# Nanobody mutations against a Saccharibacillus STAS domain protein

The target, a STAS domain-containing protein from Saccharibacillus: MTEKYNVEVDRAKKLFIATVGGFFQMSDAEGFALKFMQEGSTIQASEYTLVVDASGLATVKQDLLDMLEQAFQMYMTLGFKKIYMVESKSAITSIQIRKIAEKTHFSGELVKSLDDVK

The starting nanobody: QLQLVESGGGLVQAGGSMRLSCAASRNIADDWMGWHRQAPGKQRELVAKIEGDKIDYADSVKGRFTISRDNTKNTVYLQMNSLKVEDTAVYYCFAIVGEYFRVYWGQGTQVTVSS

The site was mostly helical, with a hydrophobic patch formed by target Phe32, Ala33, Met37, Met74 and Leu78. The nanobody covered it with Trp32 from CDR1 and Ile96 and Phe101 from CDR3. Its framework leaned on target Thr77, while CDR2 ran along the target's Ser41 to Ser46 stretch. Numbering is sequential along each chain and follows no antibody scheme.

All structures and binding changes here were computed predictions, not measurements.

## The hydrophobic patch and its edges

The first mutant changed tyrosine 57 to glutamine and phenylalanine 94 to alanine, and recognition of the target was predicted to improve greatly. In CDR2, Tyr57 had only grazed target Gln44 and Ser46, and glutamine made no lasting contact. At the base of CDR3, Phe94 had rested against target Thr77, which alanine hardly reached.

Nanobody Trp32 now met that threonine and left target Gly40, so removing the phenyl ring may have let the surfaces settle together, though neither mutation was tested alone. Both were carried forward.

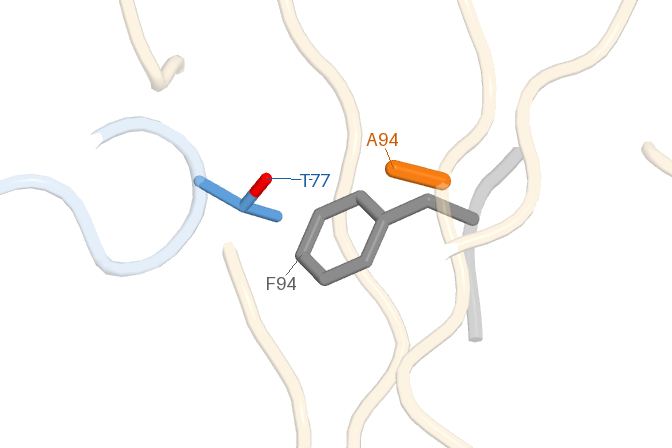
Phenylalanine 94 to alanine beside target Thr77, with the old side chain gray, the new one orange and the target blue. Each close-up shows one of several predicted models, with close polar atoms joined by dashes; the description keeps to bonds found in a majority of the models.

The short version for tryptophan 32 to valine: likely far worse binding than the best design so far. The indole had spanned target Met37, Thr77 and Leu78, whereas valine only brushed the methionine. Nanobody Ile96 and Phe101 also lost their hold on target Met37. Hydrophobic character was apparently not enough without the reach of the large ring.

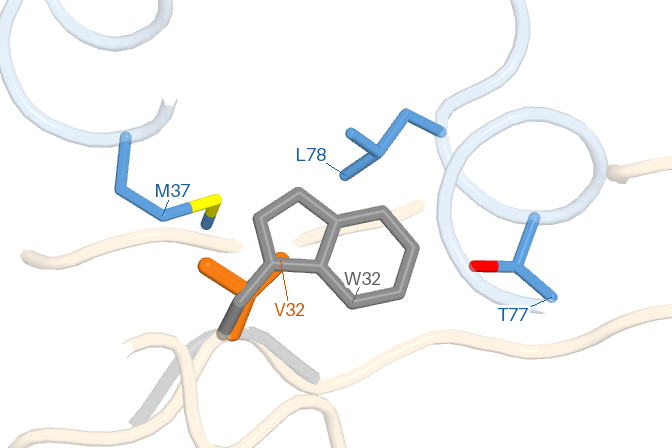
Tryptophan 32 to valine, with target Met37, Thr77 and Leu78.

Modeled next was phenylalanine 101 to methionine, which appeared to impair binding. The CDR3 ring had lain against target Ala33, Leu34 and Met37, and methionine kept all but the leucine. A flexible chain probably filled this helical surface less well than a rigid, flat ring.

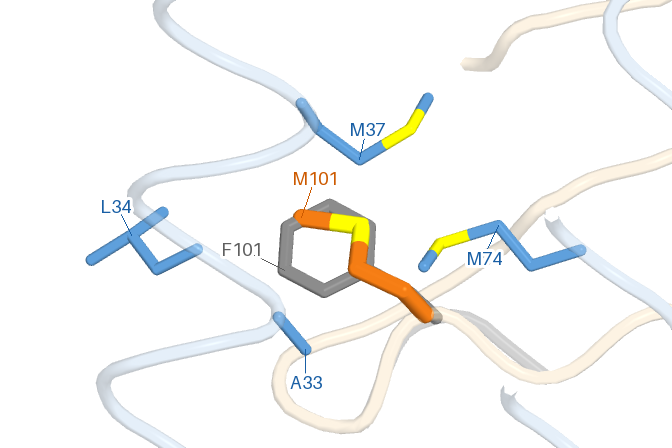
Phenylalanine 101 to methionine, with target Ala33, Leu34, Met37 and Met74.

When tryptophan 32 was changed to serine, predicted recognition deteriorated sharply. The mutant could not be placed reliably on the target, so there were no new contacts to interpret. A small hydroxyl side chain would presumably leave bare the nonpolar surface that tryptophan had covered on target Met37, Thr77 and Leu78.

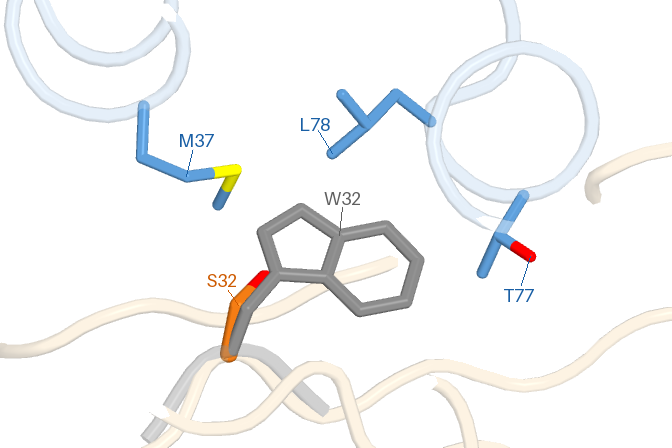
Tryptophan 32 to serine, laid onto the earlier design's pose, with target Met37, Thr77 and Leu78.

For tyrosine 100 to serine, the verdict was likely better binding. This CDR3 tyrosine had hydrogen-bonded to target Glu30 and leaned on both it and Met67, while serine merely skimmed target Ala33.

Elsewhere, nanobody Phe101 traded target Leu34 and Met37 for Ala29, nanobody Glu51 reached target Ser41, and the backbone of nanobody Ile55 bonded to target Gln44. The tyrosine may have held the loop in a less favorable position despite its own contacts. Ser100 joined the best design so far.

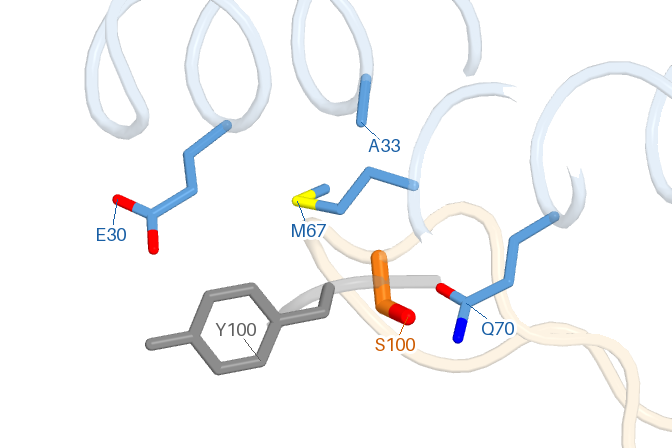
Tyrosine 100 to serine, with target Glu30, Ala33, Met67 and Gln70.

The next model combined tryptophan 32 to phenylalanine with lysine 49 to glutamine, and binding appeared severely impaired. Trp32 had covered target Met37, Thr77 and Leu78, and Lys49 in CDR2 had donated a hydrogen bond to target Gln44. No trustworthy arrangement emerged for the mutant. The loss fitted the earlier cost of shrinking position 32, but the lysine's share could not be separated.

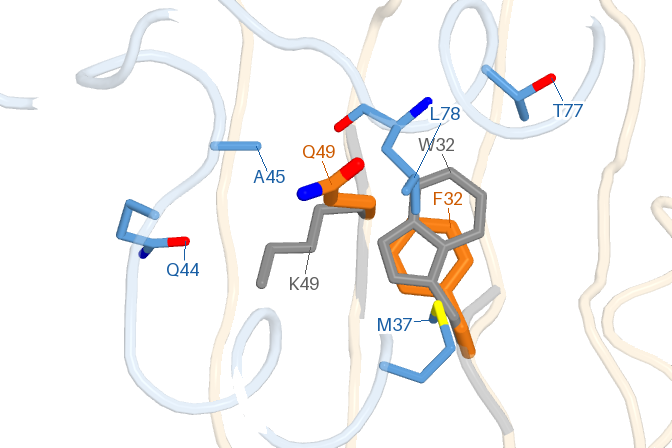
Tryptophan 32 to phenylalanine and lysine 49 to glutamine, laid onto the earlier design's pose, with target Met37, Gln44, Thr77 and Leu78.

## The polar rims at CDR2 and CDR3

With glutamate 51 changed to leucine and lysine 54 to glutamine, recognition was expected to deteriorate. Leucine sat against target Ser41 as glutamate had. Nanobody Lys54 had hydrogen-bonded to that serine's backbone, whereas glutamine only grazed target Ser41 and Gln44. The pair removed two charges from a polar edge, and this mutant alone could not show which mattered.

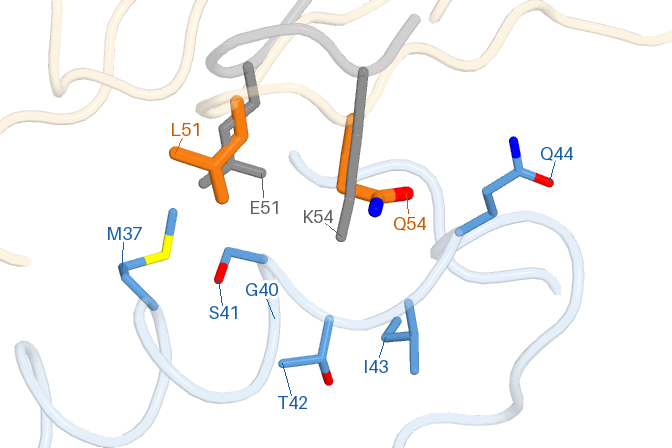
Glutamate 51 to leucine and lysine 54 to glutamine, with target Met37 and Gly40 through Gln44.

The short version for glutamate 51 to leucine alone: likely worse binding. Contact with target Ser41 persisted, but nanobody Lys54 lost its bond to that residue and nanobody Ile96 left target Met37. Nanobody Glu99 also came close to the like-charged target Glu30. Leucine was thus enough to cause a loss, perhaps because it suited this polar edge poorly and shifted the neighboring loops.

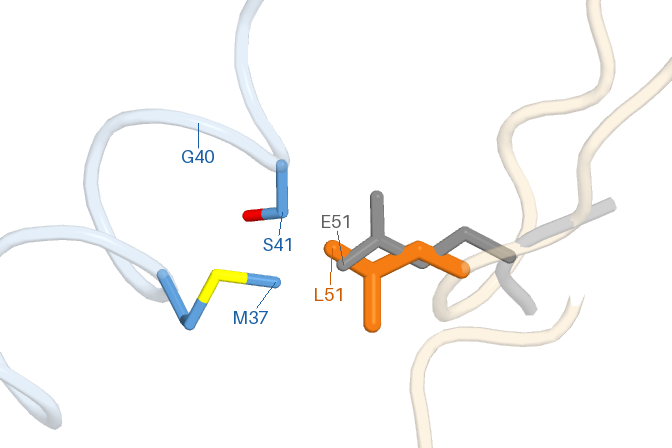
Glutamate 51 to leucine, with target Met37, Gly40 and Ser41.

Modeling glutamate 99 to arginine left binding about the same. The CDR3 glutamate had hovered at the edge of target Glu30, Ala33 and Leu34, and arginine settled against the leucine. Reversing a charge near an acidic residue might seem attractive, but this position was probably too exposed to solvent to profit. Glu99 stayed.

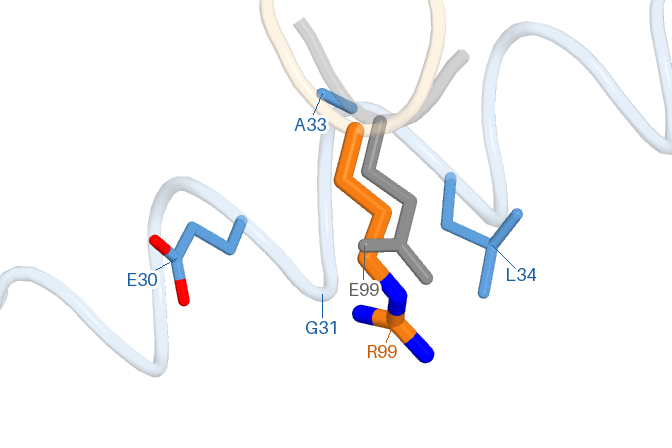
Glutamate 99 to arginine, with target Glu30, Gly31, Ala33 and Leu34.

When lysine 49 went to serine and lysine 54 to glutamine, predicted recognition fell steeply. The lysines had bonded to target Gln44 and the backbone of target Ser41, respectively. Neither replacement held a stable contact, and the nanobody docked differently. Since both mutants lacking Lys49 fared badly, its long reach may have helped position CDR2, although it was never changed alone.

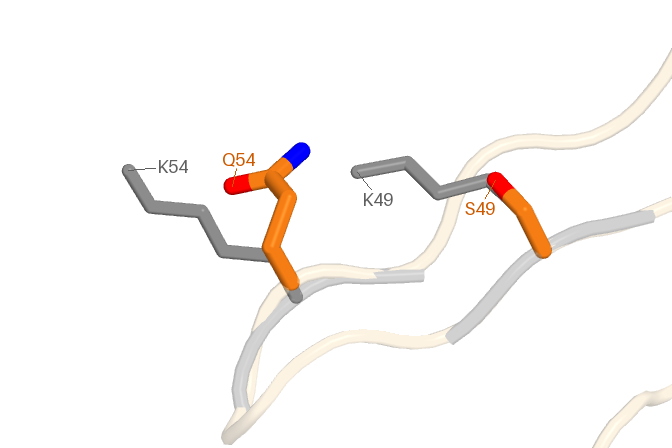
Lysine 54 to glutamine and lysine 49 to serine, with the old binder laid onto the new pose and no target residue near enough to draw.

## CDR3 on the helices and CDR2 beside Gln44 of the target

For glutamate 51 to asparagine with valine 103 to isoleucine, the prediction was much worse binding. Asparagine still met target Ser41, but nanobody Lys54 lost its hydrogen bond there. In CDR3, Val103 had fitted against target Gln73, Met74 and Thr77, and the larger isoleucine lost the methionine. Either a poorer fit on the helix or a disturbed CDR2 could have been responsible.

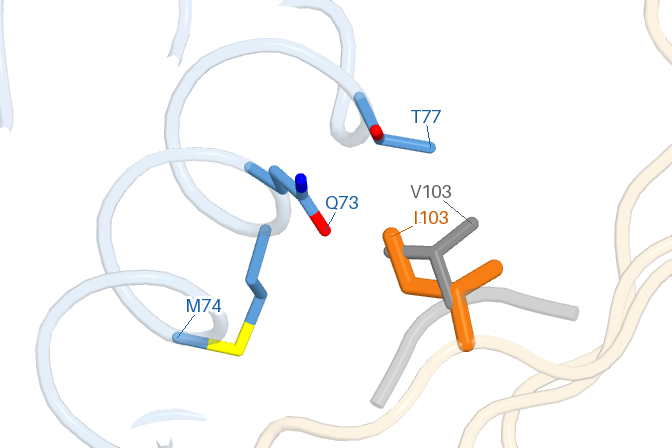
Valine 103 to isoleucine, with target Gln73, Met74 and Thr77.

Phenylalanine 101 to isoleucine, as modeled, appeared to impair binding greatly. In the best design so far, the ring lay between target Ala29, Phe32 and Ala33 on one helix and Met67, Gln70, Ala71 and Met74 on another. Isoleucine no longer reached target Ala29 or Phe32, and nanobody Trp32 slipped off target Met37.

A new hydrogen bond from the backbone of nanobody Val103 to target Gln70 did not compensate. Together with the methionine mutant, this suggested a preference for an aromatic ring between the helices.

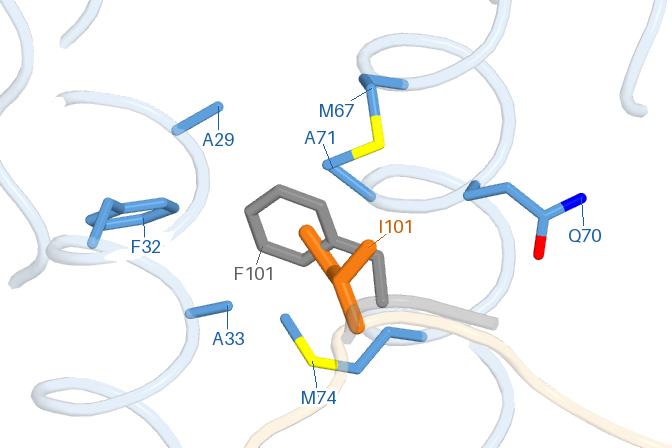
Phenylalanine 101 to isoleucine, with target Ala29, Phe32, Ala33, Met67, Gln70, Ala71 and Met74.

With isoleucine 55 changed to asparagine and glycine 98 to leucine, recognition was predicted to deteriorate markedly. Position 55 lost its backbone hydrogen bond to target Gln44, and neighboring Asp56 lost its bond to target Ser46. Leucine pressed on target Met37, which glycine had scarcely touched, while nanobody Phe101 withdrew from target Ala29 and Met67.

A new salt bridge between nanobody Arg102 and target Asp66 did not rescue the mutant. Both loops were disturbed, so neither mutation could take the blame alone.

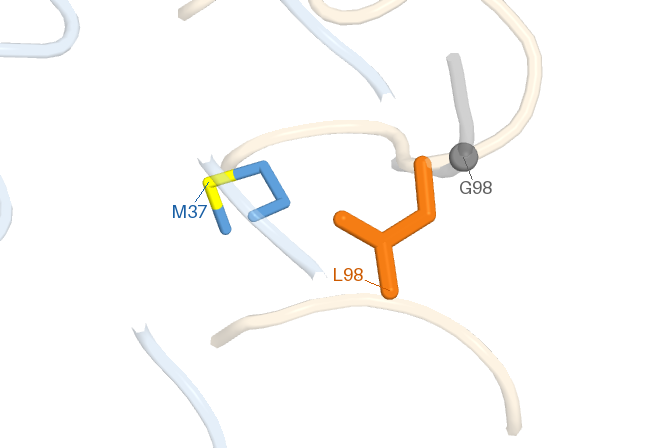
Glycine 98 to leucine, with target Met37.

The short version for lysine 54 to serine: likely better binding. Lysine's hydrogen bond to the backbone of target Ser41 disappeared, and serine only brushed target Gln44, so the contacts did not explain the gain. Possibly, tethering a long, charged side chain had cost more than the bond returned. Ser54 was carried forward.

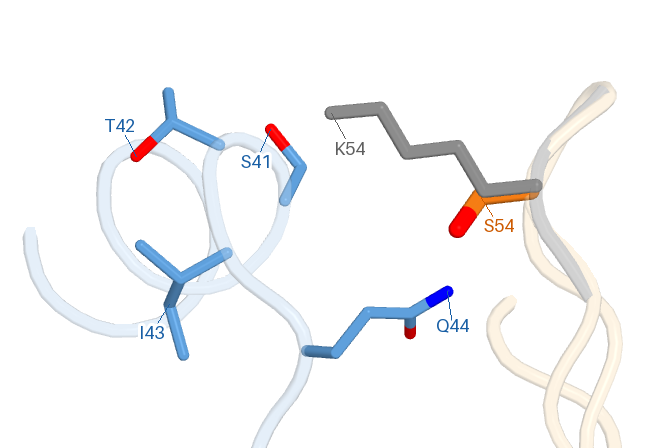
Lysine 54 to serine, with target Ser41, Thr42, Ile43 and Gln44.

## Around Met37 and Glu30 of the target

Modeled next was glycine 98 to tyrosine, which appeared to weaken binding drastically. Glycine had lain lightly over target Ala33, Leu34 and Met37, and tyrosine pushed against target Met37 and Met74. Nanobody Trp32 and Ile96 both lost target Met37, and nanobody Glu51 left target Ser41. The new ring seemed to make its contacts by displacing better ones.

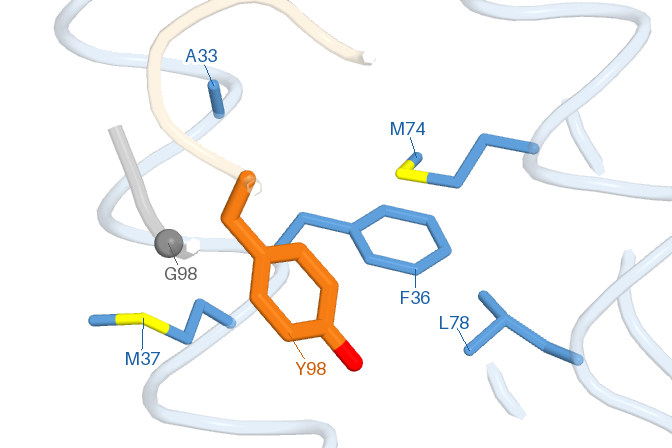
Glycine 98 to tyrosine, with target Ala33, Phe36, Met37, Met74 and Leu78.

When glutamate 51 became leucine and glutamate 99 became arginine, predicted recognition deteriorated. Leucine kept the contact with target Ser41, and arginine lay against target Glu30 and Leu34, where glutamate had made only glancing contact with the helix. Nanobody Lys49 lost its bond to target Gln44, and nanobody Ile96 left target Thr77. The earlier single mutants pointed to leucine as the likelier cause.

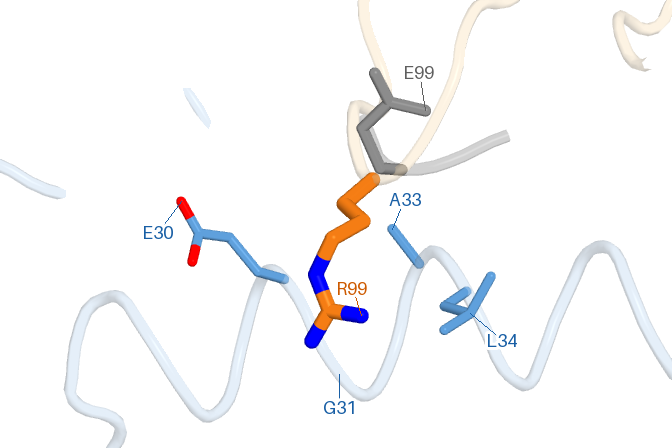
Glutamate 99 to arginine, with target Glu30, Gly31, Ala33 and Leu34.

For glycine 98 to tyrosine with glutamate 99 to arginine, the verdict was likely worse binding. Tyrosine again replaced glycine's light touch with packing against target Met37 and Met74, at the same cost to nanobody Trp32, Glu51 and Ile96. Arginine, much like glutamate, only skimmed the target near Glu30 and Ala33. The loss was smaller than with tyrosine alone, for reasons the contacts did not reveal.

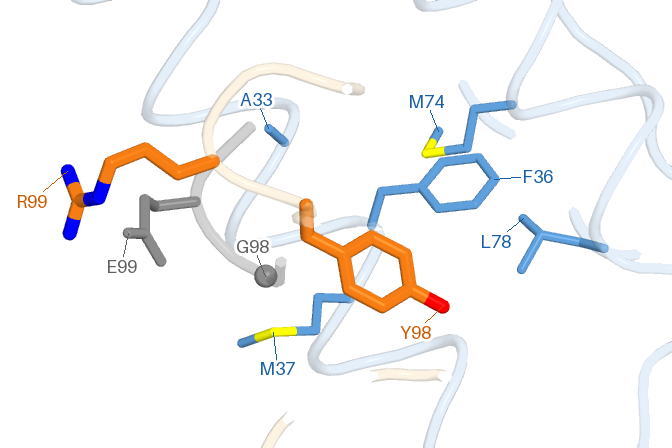
Glycine 98 to tyrosine and glutamate 99 to arginine, with target Ala33, Phe36, Met37, Met74 and Leu78.

## The whole interface

The best design overall carried tyrosine 57 to glutamine, phenylalanine 94 to alanine, tyrosine 100 to serine and lysine 54 to serine. It ranked far above the start, with a confidently predicted interface.

Its sequence: QLQLVESGGGLVQAGGSMRLSCAASRNIADDWMGWHRQAPGKQRELVAKIEGDSIDQADSVKGRFTISRDNTKNTVYLQMNSLKVEDTAVYYCAAIVGESFRVYWGQGTQVTVSS

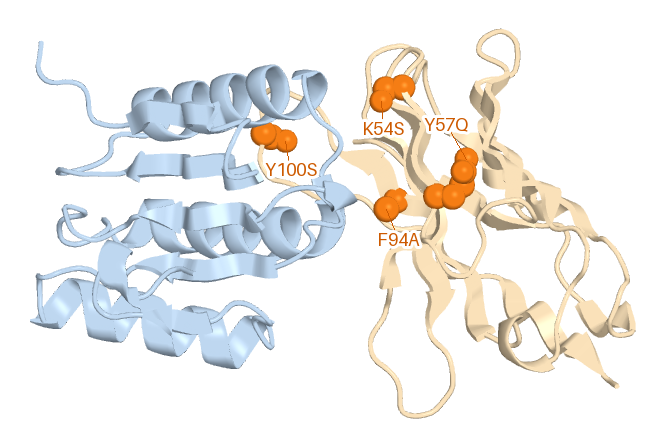
The final complex, with the target pale blue, the nanobody pale orange and the side chains that differ from the start as orange spheres.

The predictions favored two aromatic anchors on the nanobody: tryptophan at 32, across target Met37, Thr77 and Leu78, and phenylalanine at 101, between the helices bearing target Phe32 and Met74. Nanobody Ile96 and Val103 completed the hydrophobic packing, with framework His36 and Trp105 at target Thr77. On the polar side, nanobody Lys49 and the Ile55 backbone bonded to target Gln44, and nanobody Asp56 to target Ser46, though none of these supporting residues was tested alone.

Around that core, the predictions favored small side chains on the nanobody: serine at 54 and 100, glycine at 98, and alanine at 94 when paired with glutamine at 57. They preferred glutamate to leucine at 51 and showed no clear gain from arginine alone at 99. Above all, they argued against shrinking either anchor or adding bulk at 98, where new contacts came at the expense of existing ones.